# Shaping a nanobody against Cascade subunit CasE

The target is CRISPR system Cascade subunit CasE, from Pseudomonadota.

Target sequence: MYLSKVIIARAWSRDLYQLHQGLWHLFPNRPDAARDFLFHVEKRNTPEGCHVLLQSAQMPVSTAVATVIKTKQVEFQLQVGVPLYFRLRANPIKTILDNQKRLDSKGNIKRCRVPLIKEAEQIAWLQRKLGNAARVEDVHPISERPQYFSGDGKSGKIQTVCFEGVLTINDAPALIDLVQQGIGPAKSMGCGLLSLAPL

Starting nanobody sequence: EVQLVESGGGLVQPGGSLRLSCTTSTSLSRFIALGWYRQAPGKQRELVASIGINNYTEYADSMKGRFTISRDNARNTVFLEMNNLTTEDTAVYYCNAKKLVSFPHAYDYWGQGTQVTVSS

Modelled complex:
């Protein structure tokens, strides 16, 4: 698994849809591959472009669209009981029944995804997603402004929360799996990359 | 401004014990880790012990069960119990507190230090 610092050209970073498309240019030899990368947008709208931390199964390659500044291969040395710094941009949501009781194709009331707004619900969501892999000791959820995007005739809005804090490792293999798979929805929009650092 | 005040240092005979205390001007819950470091003359400052927000403790190998770090959140105090002291433990002992700034960076607060002298 590789962790890379990447700059996406300004022309490809006007919205999250374009940014995601630009990141695919880092993997030119994989036309049929499923997405196997996660990313965290660190700085937007710099003179150089958009600064992104990229986690990928394959080594990325610089192109005209996206420049790899540095890459390292990641080896996890996680010990149960050890506290770590973490950072996660996420899209905490819940599913509710349609308030107009419209029906789906099977005759059931439609289900809608809505963002979790209250901090207590956001923290509870995070702990559920971590499951038995880790326990949150301290966390500071920061709700971010909604981002709007459009592409391929579609438009949308995403509400994100950036979590920063301390977690304790409870099951190291399970936590490694979560880091690799990503946490929660909207991975194509820069959510789900769990970053860990020593205290 | 965060202030750390150490106490409990002094002169002790080899094999003796001391308890160091560090009182903070703010709640201990504002820190992700608390610790004790020491610096002997002519040497670099080295970790002695640390205690994390989850009470996970870490000790330098040379302390090998002789030292115990603990904290009292109600009194904003962190302790270092030092047993079976030797002349090699003679140093200035510094209290440290780490506060999360922005991932992955933390800010270190330091006390002024307290002298521990082990001599016969």
């Amino acid at each position: 698994m590789y962790l890379s610092k990447v700059i996406i050209a300004r022309a490809w970073s006007r919205d999250l849809y374009q940014l995601h498309q630009g990141l695919w240019h880092l993997f030119p030899n994989r036309p049929d591959a499923a997405r196997d990368f996660l990313f965290h947008v660190e700085k937007r709208n710099t003179p150089e472009g958009c600064h992104v931390l990229l986690q990928s199964a394959q080594m990325p390659v610089s192109t005209a669209v996206a420049t790899v500044i540095k890459t390292k291969q990641v080896e996890f040395q996680l010990q149960v009981g050890v506290p770590l710094y973490f950072r996660l941009r996420a899209n905490p949501i819940k599913t509710i029944l349609d308030n107009q009781k419209r029906l789906d194709s099977k005759g059931n009331i439609k289900r809608c995804r809505v963002p979790l707004i209250k901090e207590a619900e956001q923290i509870a969501w995070l702990q559920r997603k971590l499951g038995n892999a880790a326990r949150v000791e301290d966390v500071h959820p920061i709700s971010e402004r909604p981002q709007y995007f459009s592409g391929d005739g579609k438009s949308g809005k995403i509400q994100t929360v950036c979590f920063e804090g301390v977690l304790t490792i409870n099951d190291a293999p399970a936590l490694i799996d979560l880091v690799q798979q990503g946490i929660g929805p909207a991975k194509s929009m820069g959510c789900g990359l769990l970053s860990l650092a020593p205290l | 401004e965060v202030q750390l005040v150490e106490s409990g240092g002094g002169l002790v005979q080899p094999g003796g014990s001391l308890r160091l205390s560090c009182t903070t001007s703010t709640s201990l819950s504002r820190f992700i880790a608390l610790g004790w470091y020491r610096q002997a003359p002519g040497k670099q400052r080295e970790l002695v012990a640390s205690i994390g927000i989850n009470n996970y403790t870490e000790y330098a190998d040379s302390m090998k069960g002789r030292f115990t770090i603990s904290r009292d959140n109600a009194r904003n105090t962190v302790f270092l119990e030092m047993n079976n002291l030797t002349t090699e433990d003679t140093a200035v002992y510094y209290c440290n507190a780490k506060k999360l700034v922005s991932f992955p960076h933390a800010y270190d607060y330091w006390g002024q230090g307290t002298q521990v002298t082990v001599s016969s």

All structures and binding effects here are computed rather than measured, and reflect how a structure prediction model judges the interface.

## Step 1: Lys99Asn/Phe103Glu

When Lys99Asn/Phe103Glu is introduced into the starting nanobody, predicted binding is greatly weakened. The start therefore remains the reference, meaning the best design so far.

In the binder's CDR3 loop, Lys99 only grazes target Tyr85, but Phe103 nestles against target Tyr85, Phe86, Arg87, Glu164, Ser195, Leu196 and Ala197. The variant cannot be placed reliably. Trading that ring for a negative charge near Glu164 is a plausible cause, though neither replacement is tested alone.

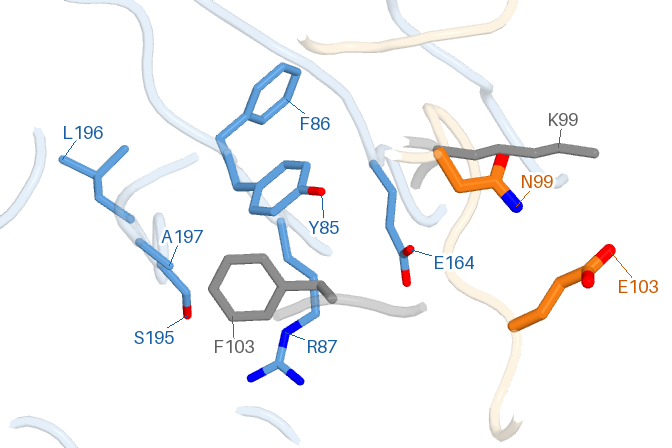
Lys99Asn/Phe103Glu laid onto the reference pose, with old side chains in gray, new ones in orange, and target residues including Tyr85 and Glu164 in blue. In every panel, a dashed line is a polar contact in that particular model; the text goes by what most predictions agree on, which may be fewer bonds.

## Step 2: Ile53Val/Tyr56Phe

Set against the reference, the Ile53Val/Tyr56Phe variant has inferior predicted binding and is dropped. In CDR2, Ile53 rests on target Asp138 and Val166, and Tyr56 on target Val82 and Pro83. The replacements remove just a methylene and a hydroxyl, yet no convincing complex emerges. Either loss could be responsible.

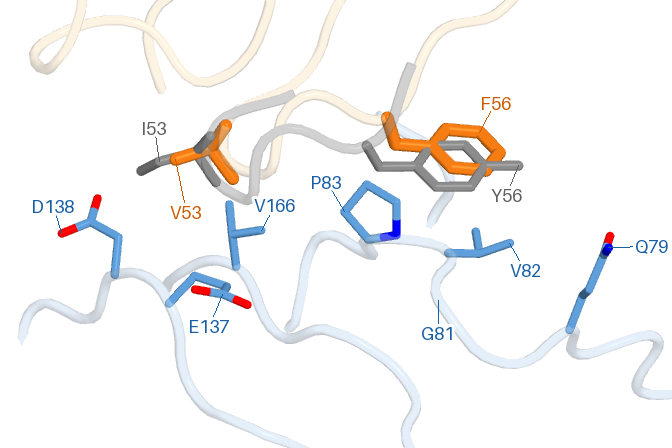
Ile53Val/Tyr56Phe near target Val82, Pro83, Asp138 and Val166.

## Step 3: Asn54Thr

When Asn54Thr is introduced, predicted binding declines steeply, and the reference stands. Asn54 in CDR2 hydrogen-bonds to target Thr168 and the backbone of target Gly81. With threonine, the binder's placement becomes uncertain. Although also polar, this shorter, branched side chain probably cannot bridge the same partners.

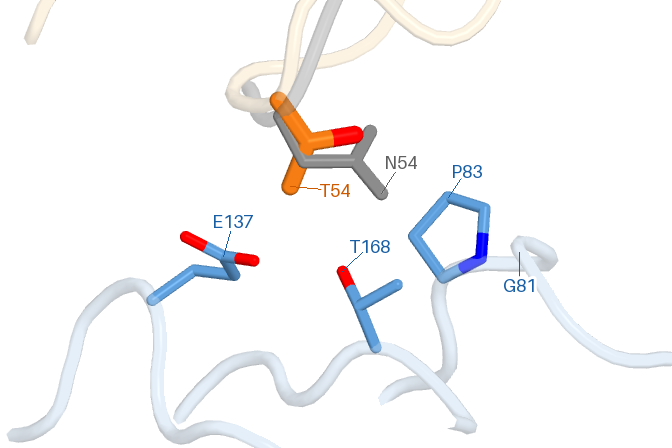
Asn54Thr with target Gly81, Pro83, Glu137 and Thr168.

## Step 4: Pro104Arg

The Pro104Arg variant is predicted to bind much more strongly than the reference, and takes its place. Pro104 in CDR3 only skims target Tyr85 and Ala197, whereas arginine settles against Ala197. Binder Leu100 also gains contact with target Asp138 and His140, while binder Phe103 loses its backbone hydrogen bond to target Glu164. Removing the rigid proline may let the loop seat better, and the longer side chain may help too.

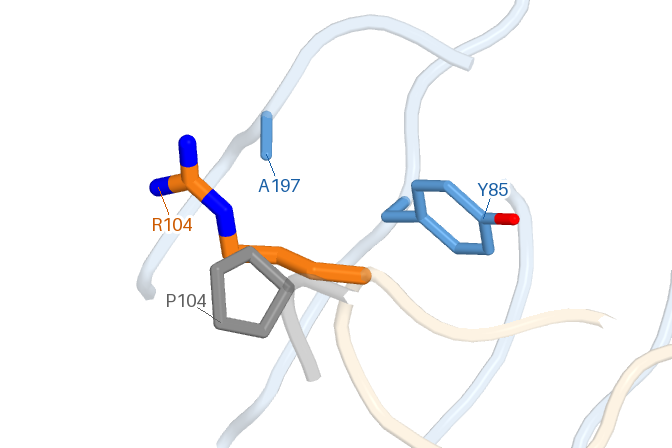
Pro104Arg beside target Tyr85 and Ala197.

## Step 5: Phe103Tyr

When Phe103Tyr is introduced, predicted binding is left essentially unchanged, so the reference keeps phenylalanine. Tyrosine preserves the ring's contacts and adds a hydrogen bond to the backbone of target Leu196. That bond may only repay the cost of taking a hydroxyl out of water.

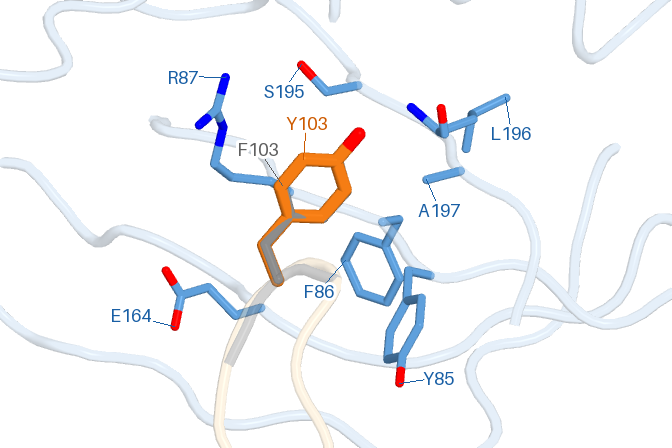
Phe103Tyr among target Tyr85, Phe86, Arg87 and Leu196.

## Step 6: Phe103Leu

Compared with the reference, Phe103Leu is far inferior in modelled binding and is discarded. Phenylalanine spans the patch from target Tyr85 to Ala197, while the leucine variant has no dependable placement. Hydrophobicity alone appears insufficient here, and the breadth of a flat ring probably matters.

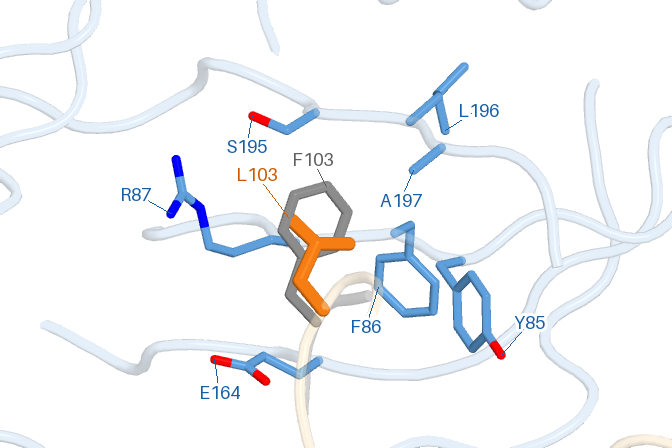
Phe103Leu with target Tyr85, Arg87, Ser195 and Ala197.

## Step 7: Leu100Tyr

With Leu100Tyr introduced, predicted binding holds steady, and the reference keeps leucine. This CDR3 residue lies against target Tyr85, Asp138, His140 and Gly165. Tyrosine gives up Asp138 but hydrogen-bonds to target Glu164 and the Gly165 backbone. The exchange looks even, a reminder that extra hydrogen bonds need not improve a design.

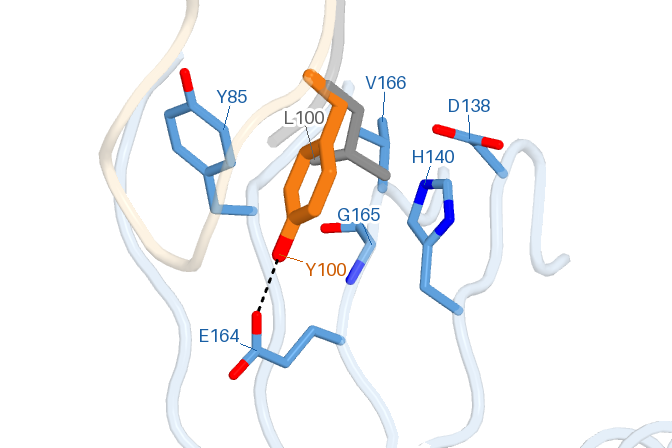
Leu100Tyr near target Tyr85, His140, Glu164 and Gly165.

## Step 8: Tyr56Arg/Ala106Tyr

The Tyr56Arg/Ala106Tyr variant is expected to bind far less strongly than the reference, and is set aside. The ring covering target Val82 and Pro83 becomes a flexible, charged chain, while CDR3's Ala106, hardly in contact with target Tyr85, becomes bulky. No trustworthy complex results, perhaps through lost nonpolar packing, crowding or both.

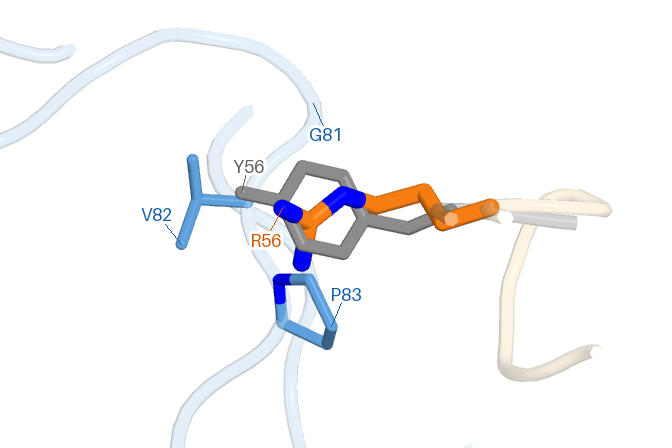
Tyr56Arg beside target Gly81, Val82 and Pro83.

## Step 9: Ile32Trp/Asn54Thr

When Ile32Trp/Asn54Thr is introduced, computed binding is severely weakened, and neither replacement is kept. Ile32 in CDR1 fits against target Tyr85 and Val166, where tryptophan may be too large. However, Asn54Thr alone already leaves the pose uncertain, so the same result here says little about tryptophan.

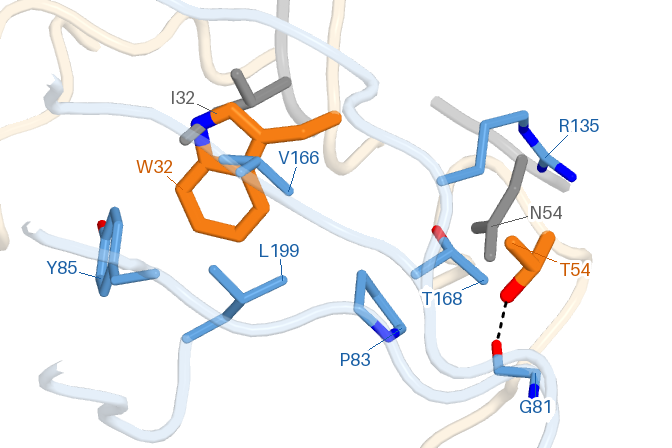
Ile32Trp/Asn54Thr with target Gly81, Tyr85, Val166 and Thr168.

## Step 10: Ser102Lys

Set against the reference, Ser102Lys shows inferior predicted binding and is dropped. Ser102 in CDR3 brushes target Tyr85 and Glu164. Lysine could in principle pair with that glutamate, but scarcely reaches it. Binder Leu100 meanwhile loses contact with target Asp138, suggesting an unhelpful shift in the loop.

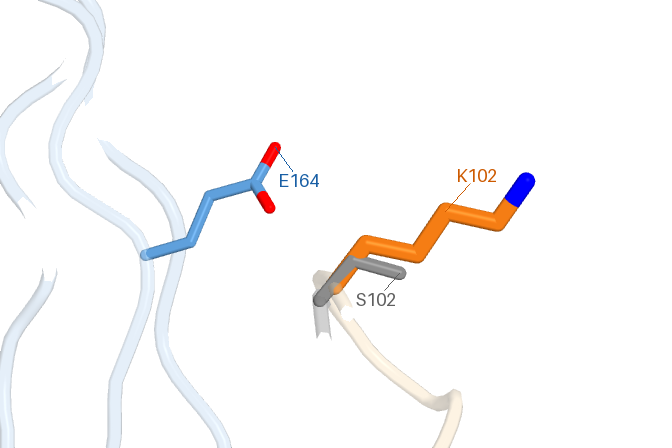
Ser102Lys near target Glu164.

## Step 11: Ile53Arg/Ser102Ile

When Ile53Arg/Ser102Ile is introduced, modelled binding falls sharply, and the reference stays. Binder Ile53 leans on target Glu137 in the reference, so arginine might seem a natural partner. Yet the variant finds no reliable pose, and the contacts cannot show whether arginine or the branched isoleucine at binder position 102 is responsible.

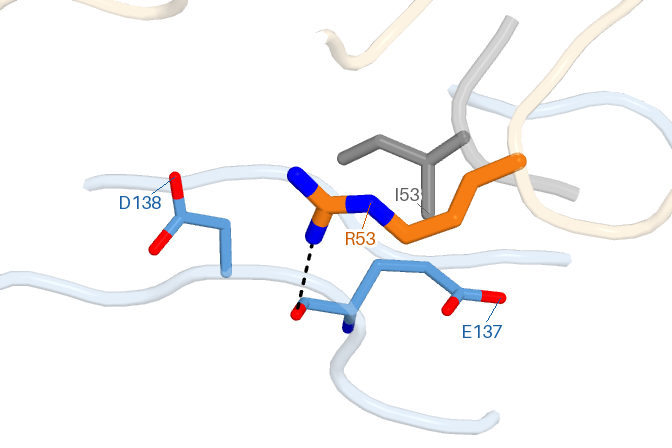
Ile53Arg beside target Glu137 and Asp138.

## Step 12: Leu100Val/Phe103Tyr

In the prediction, Leu100Val/Phe103Tyr seems to bind far less strongly than the reference, and it is not kept. Valine retains target Tyr85 but loses leucine's contacts with Asp138, His140 and Gly165. Binder Tyr103 also misses target Leu196. Since Phe103Tyr alone is neutral, valine's shorter reach is the likelier cause.

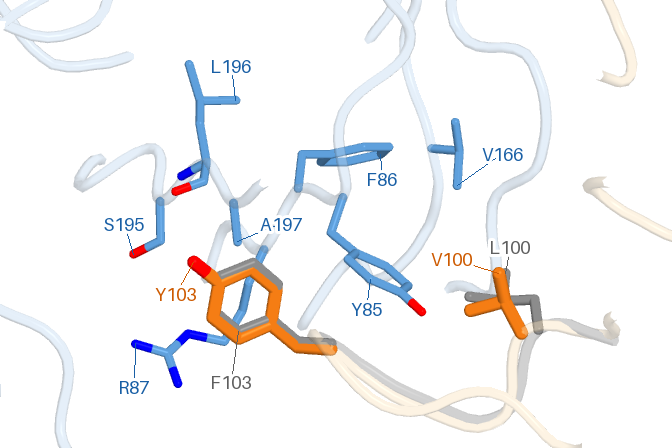
Leu100Val/Phe103Tyr with target Tyr85, Arg87, Val166 and Leu196.

## Step 13: Tyr56Val/Arg104Tyr

With Tyr56Val/Arg104Tyr introduced, predicted binding is heavily weakened, so the reference holds. The pair removes both the ring on target Val82 and Pro83 and the arginine on target Ala197, leaving the binder's position unresolved. Valine may be too small to cover its patch, but the two effects cannot be separated.

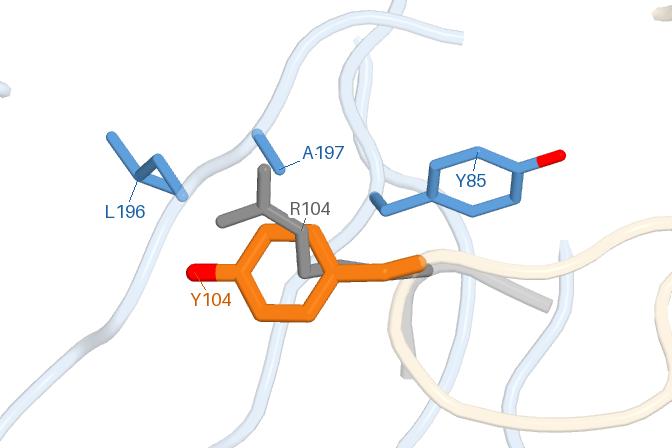
Arg104Tyr near target Tyr85, Leu196 and Ala197.

## Step 14: Tyr56Phe/Phe103Leu

Next to the reference, Tyr56Phe/Phe103Leu is far inferior in computed binding and is discarded. Binder position 56 keeps a ring that could cover target Val82 and Pro83, but position 103 loses the one beside target Tyr85, and no credible pose forms. Phe103Leu does this alone, so the role of the Tyr56 hydroxyl remains open.

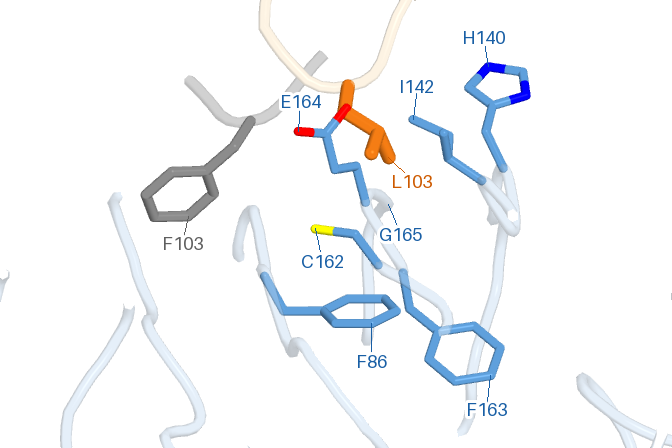
Phe103Leu laid onto the reference pose, with target Phe86, His140, Phe163 and Glu164.

## Step 15: Ile32Phe/Phe103Tyr

When Ile32Phe/Phe103Tyr is introduced, predicted binding drops steeply, and the reference is unchanged. The variant cannot be positioned with confidence. Because Phe103Tyr alone is tolerated, suspicion falls on Ile32Phe, whose ring may not fit where isoleucine meets target Tyr85 and Val166.

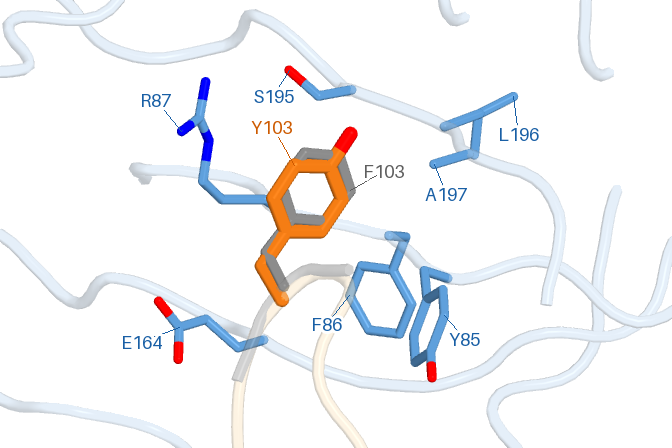
Phe103Tyr with target Tyr85, Arg87, Glu164 and Leu196.

## Step 16: Glu58Lys/His105Arg

The Glu58Lys/His105Arg variant is predicted to bind more strongly than the reference, and both replacements are carried forward. Glu58 in CDR2 has no lasting target contact, and lysine only grazes target Leu199. In CDR3, histidine and arginine alike just skim target Tyr85. These contacts do not explain the gain, though the more positive overall charge might contribute.

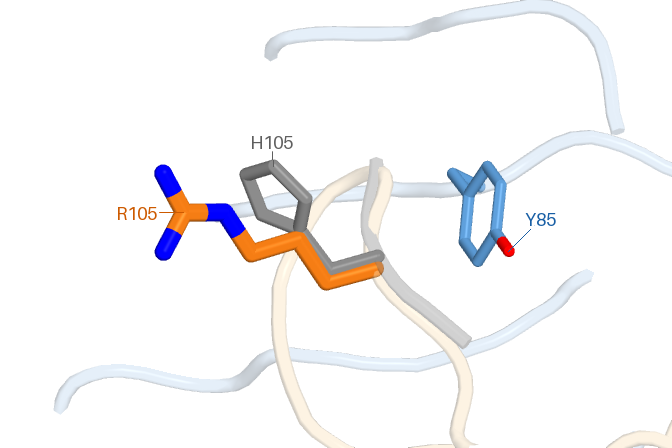
His105Arg beside target Tyr85.

## Step 17: Gly52Tyr/Phe103Tyr

When Gly52Tyr/Phe103Tyr is introduced, predicted binding is improved, making this the new reference. Gly52 in CDR2 has no consistent target contact, whereas tyrosine reaches the nonpolar side chains of target Pro83 and Leu199. Binder Tyr103 keeps the ring's contacts and hydrogen-bonds to the backbone of target Leu196. Its neutral result in step 5 points to the new Tyr52 packing, although Gly52Tyr is not tested alone.

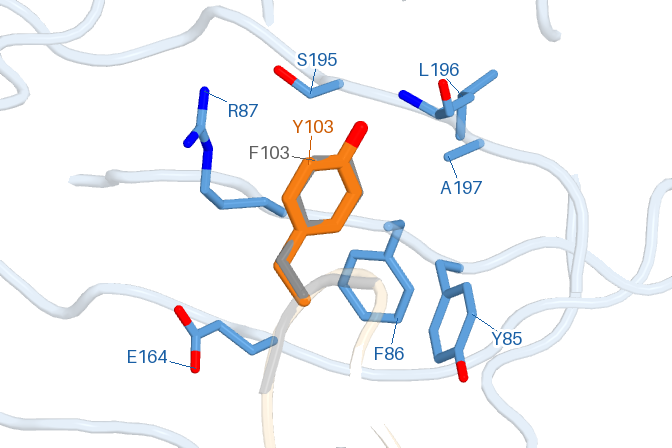
Phe103Tyr among target Tyr85, Ser195, Leu196 and Ala197.

## Step 18: Asn54Val/Arg104Tyr

Set against the reference, Asn54Val/Arg104Tyr has far inferior predicted binding and is dropped. Valine cannot make asparagine's hydrogen bonds to target Gly81 and Thr168, and the binder adopts a different pose. Its Val54 lands on target Asp138 and Val139, while position 104 leaves target Tyr85 and Ala197 for Leu3, Val74, Phe76 and Leu196. A lost polar anchor would fit step 3, but either replacement could contribute.

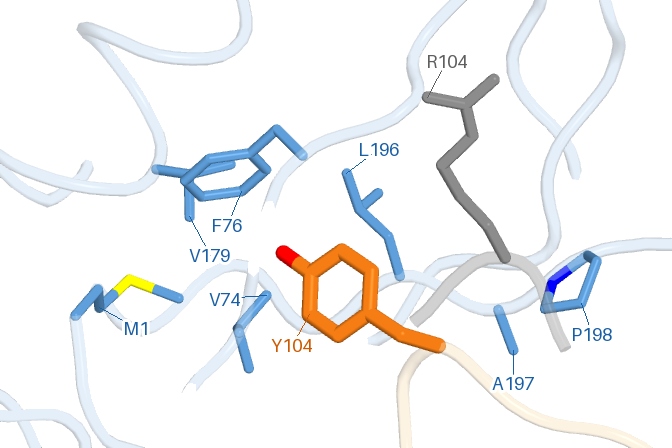
Arg104Tyr with the old binder laid onto the new pose, near target Val74, Phe76 and Leu196.

## The best design

The best design comes from step 17 and carries Gly52Tyr/Glu58Lys/Phe103Tyr/Pro104Arg/His105Arg. Its interface is modelled with confidence, and it is predicted to bind far better than the start.

Final sequence: EVQLVESGGGLVQPGGSLRLSCTTSTSLSRFIALGWYRQAPGKQRELVASIYINNYTKYADSMKGRFTISRDNARNTVFLEMNNLTTEDTAVYYCNAKKLVSYRRAYDYWGQGTQVTVSS

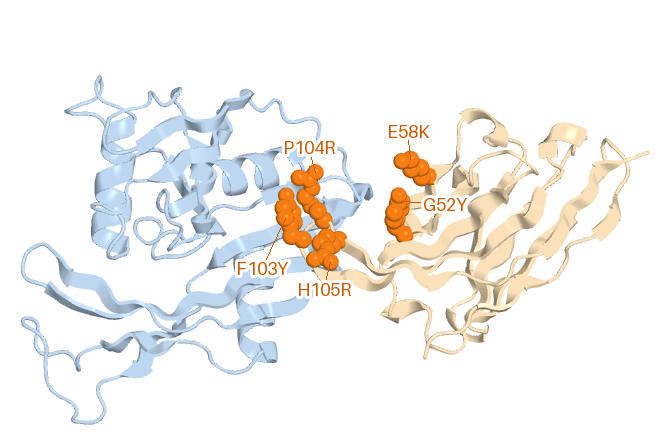
The final complex, with the target in pale blue, the binder in pale orange and side chains that differ from the start as orange spheres.

## What CasE wants from a binder

The predictions favor broad coverage of the target's strands around Pro83 and Tyr85. In the binder's CDR3, that means phenylalanine or tyrosine at 103, leucine or tyrosine at 100 to reach target His140, and arginine over proline at 104. Elsewhere they favor Asn54 as a hydrogen-bonding anchor, with Ile32, Ile53 and Tyr56 retained for packing. Tyr52 with Tyr103, and Lys58 with Arg105, are favored as pairs.

They argue against leucine at binder position 103, threonine at 54 and lysine at 102, and probably against valine at 100 and aromatic bulk at 32. An extra hydrogen bond or a nearby opposite charge is no guarantee of better predicted binding on this surface.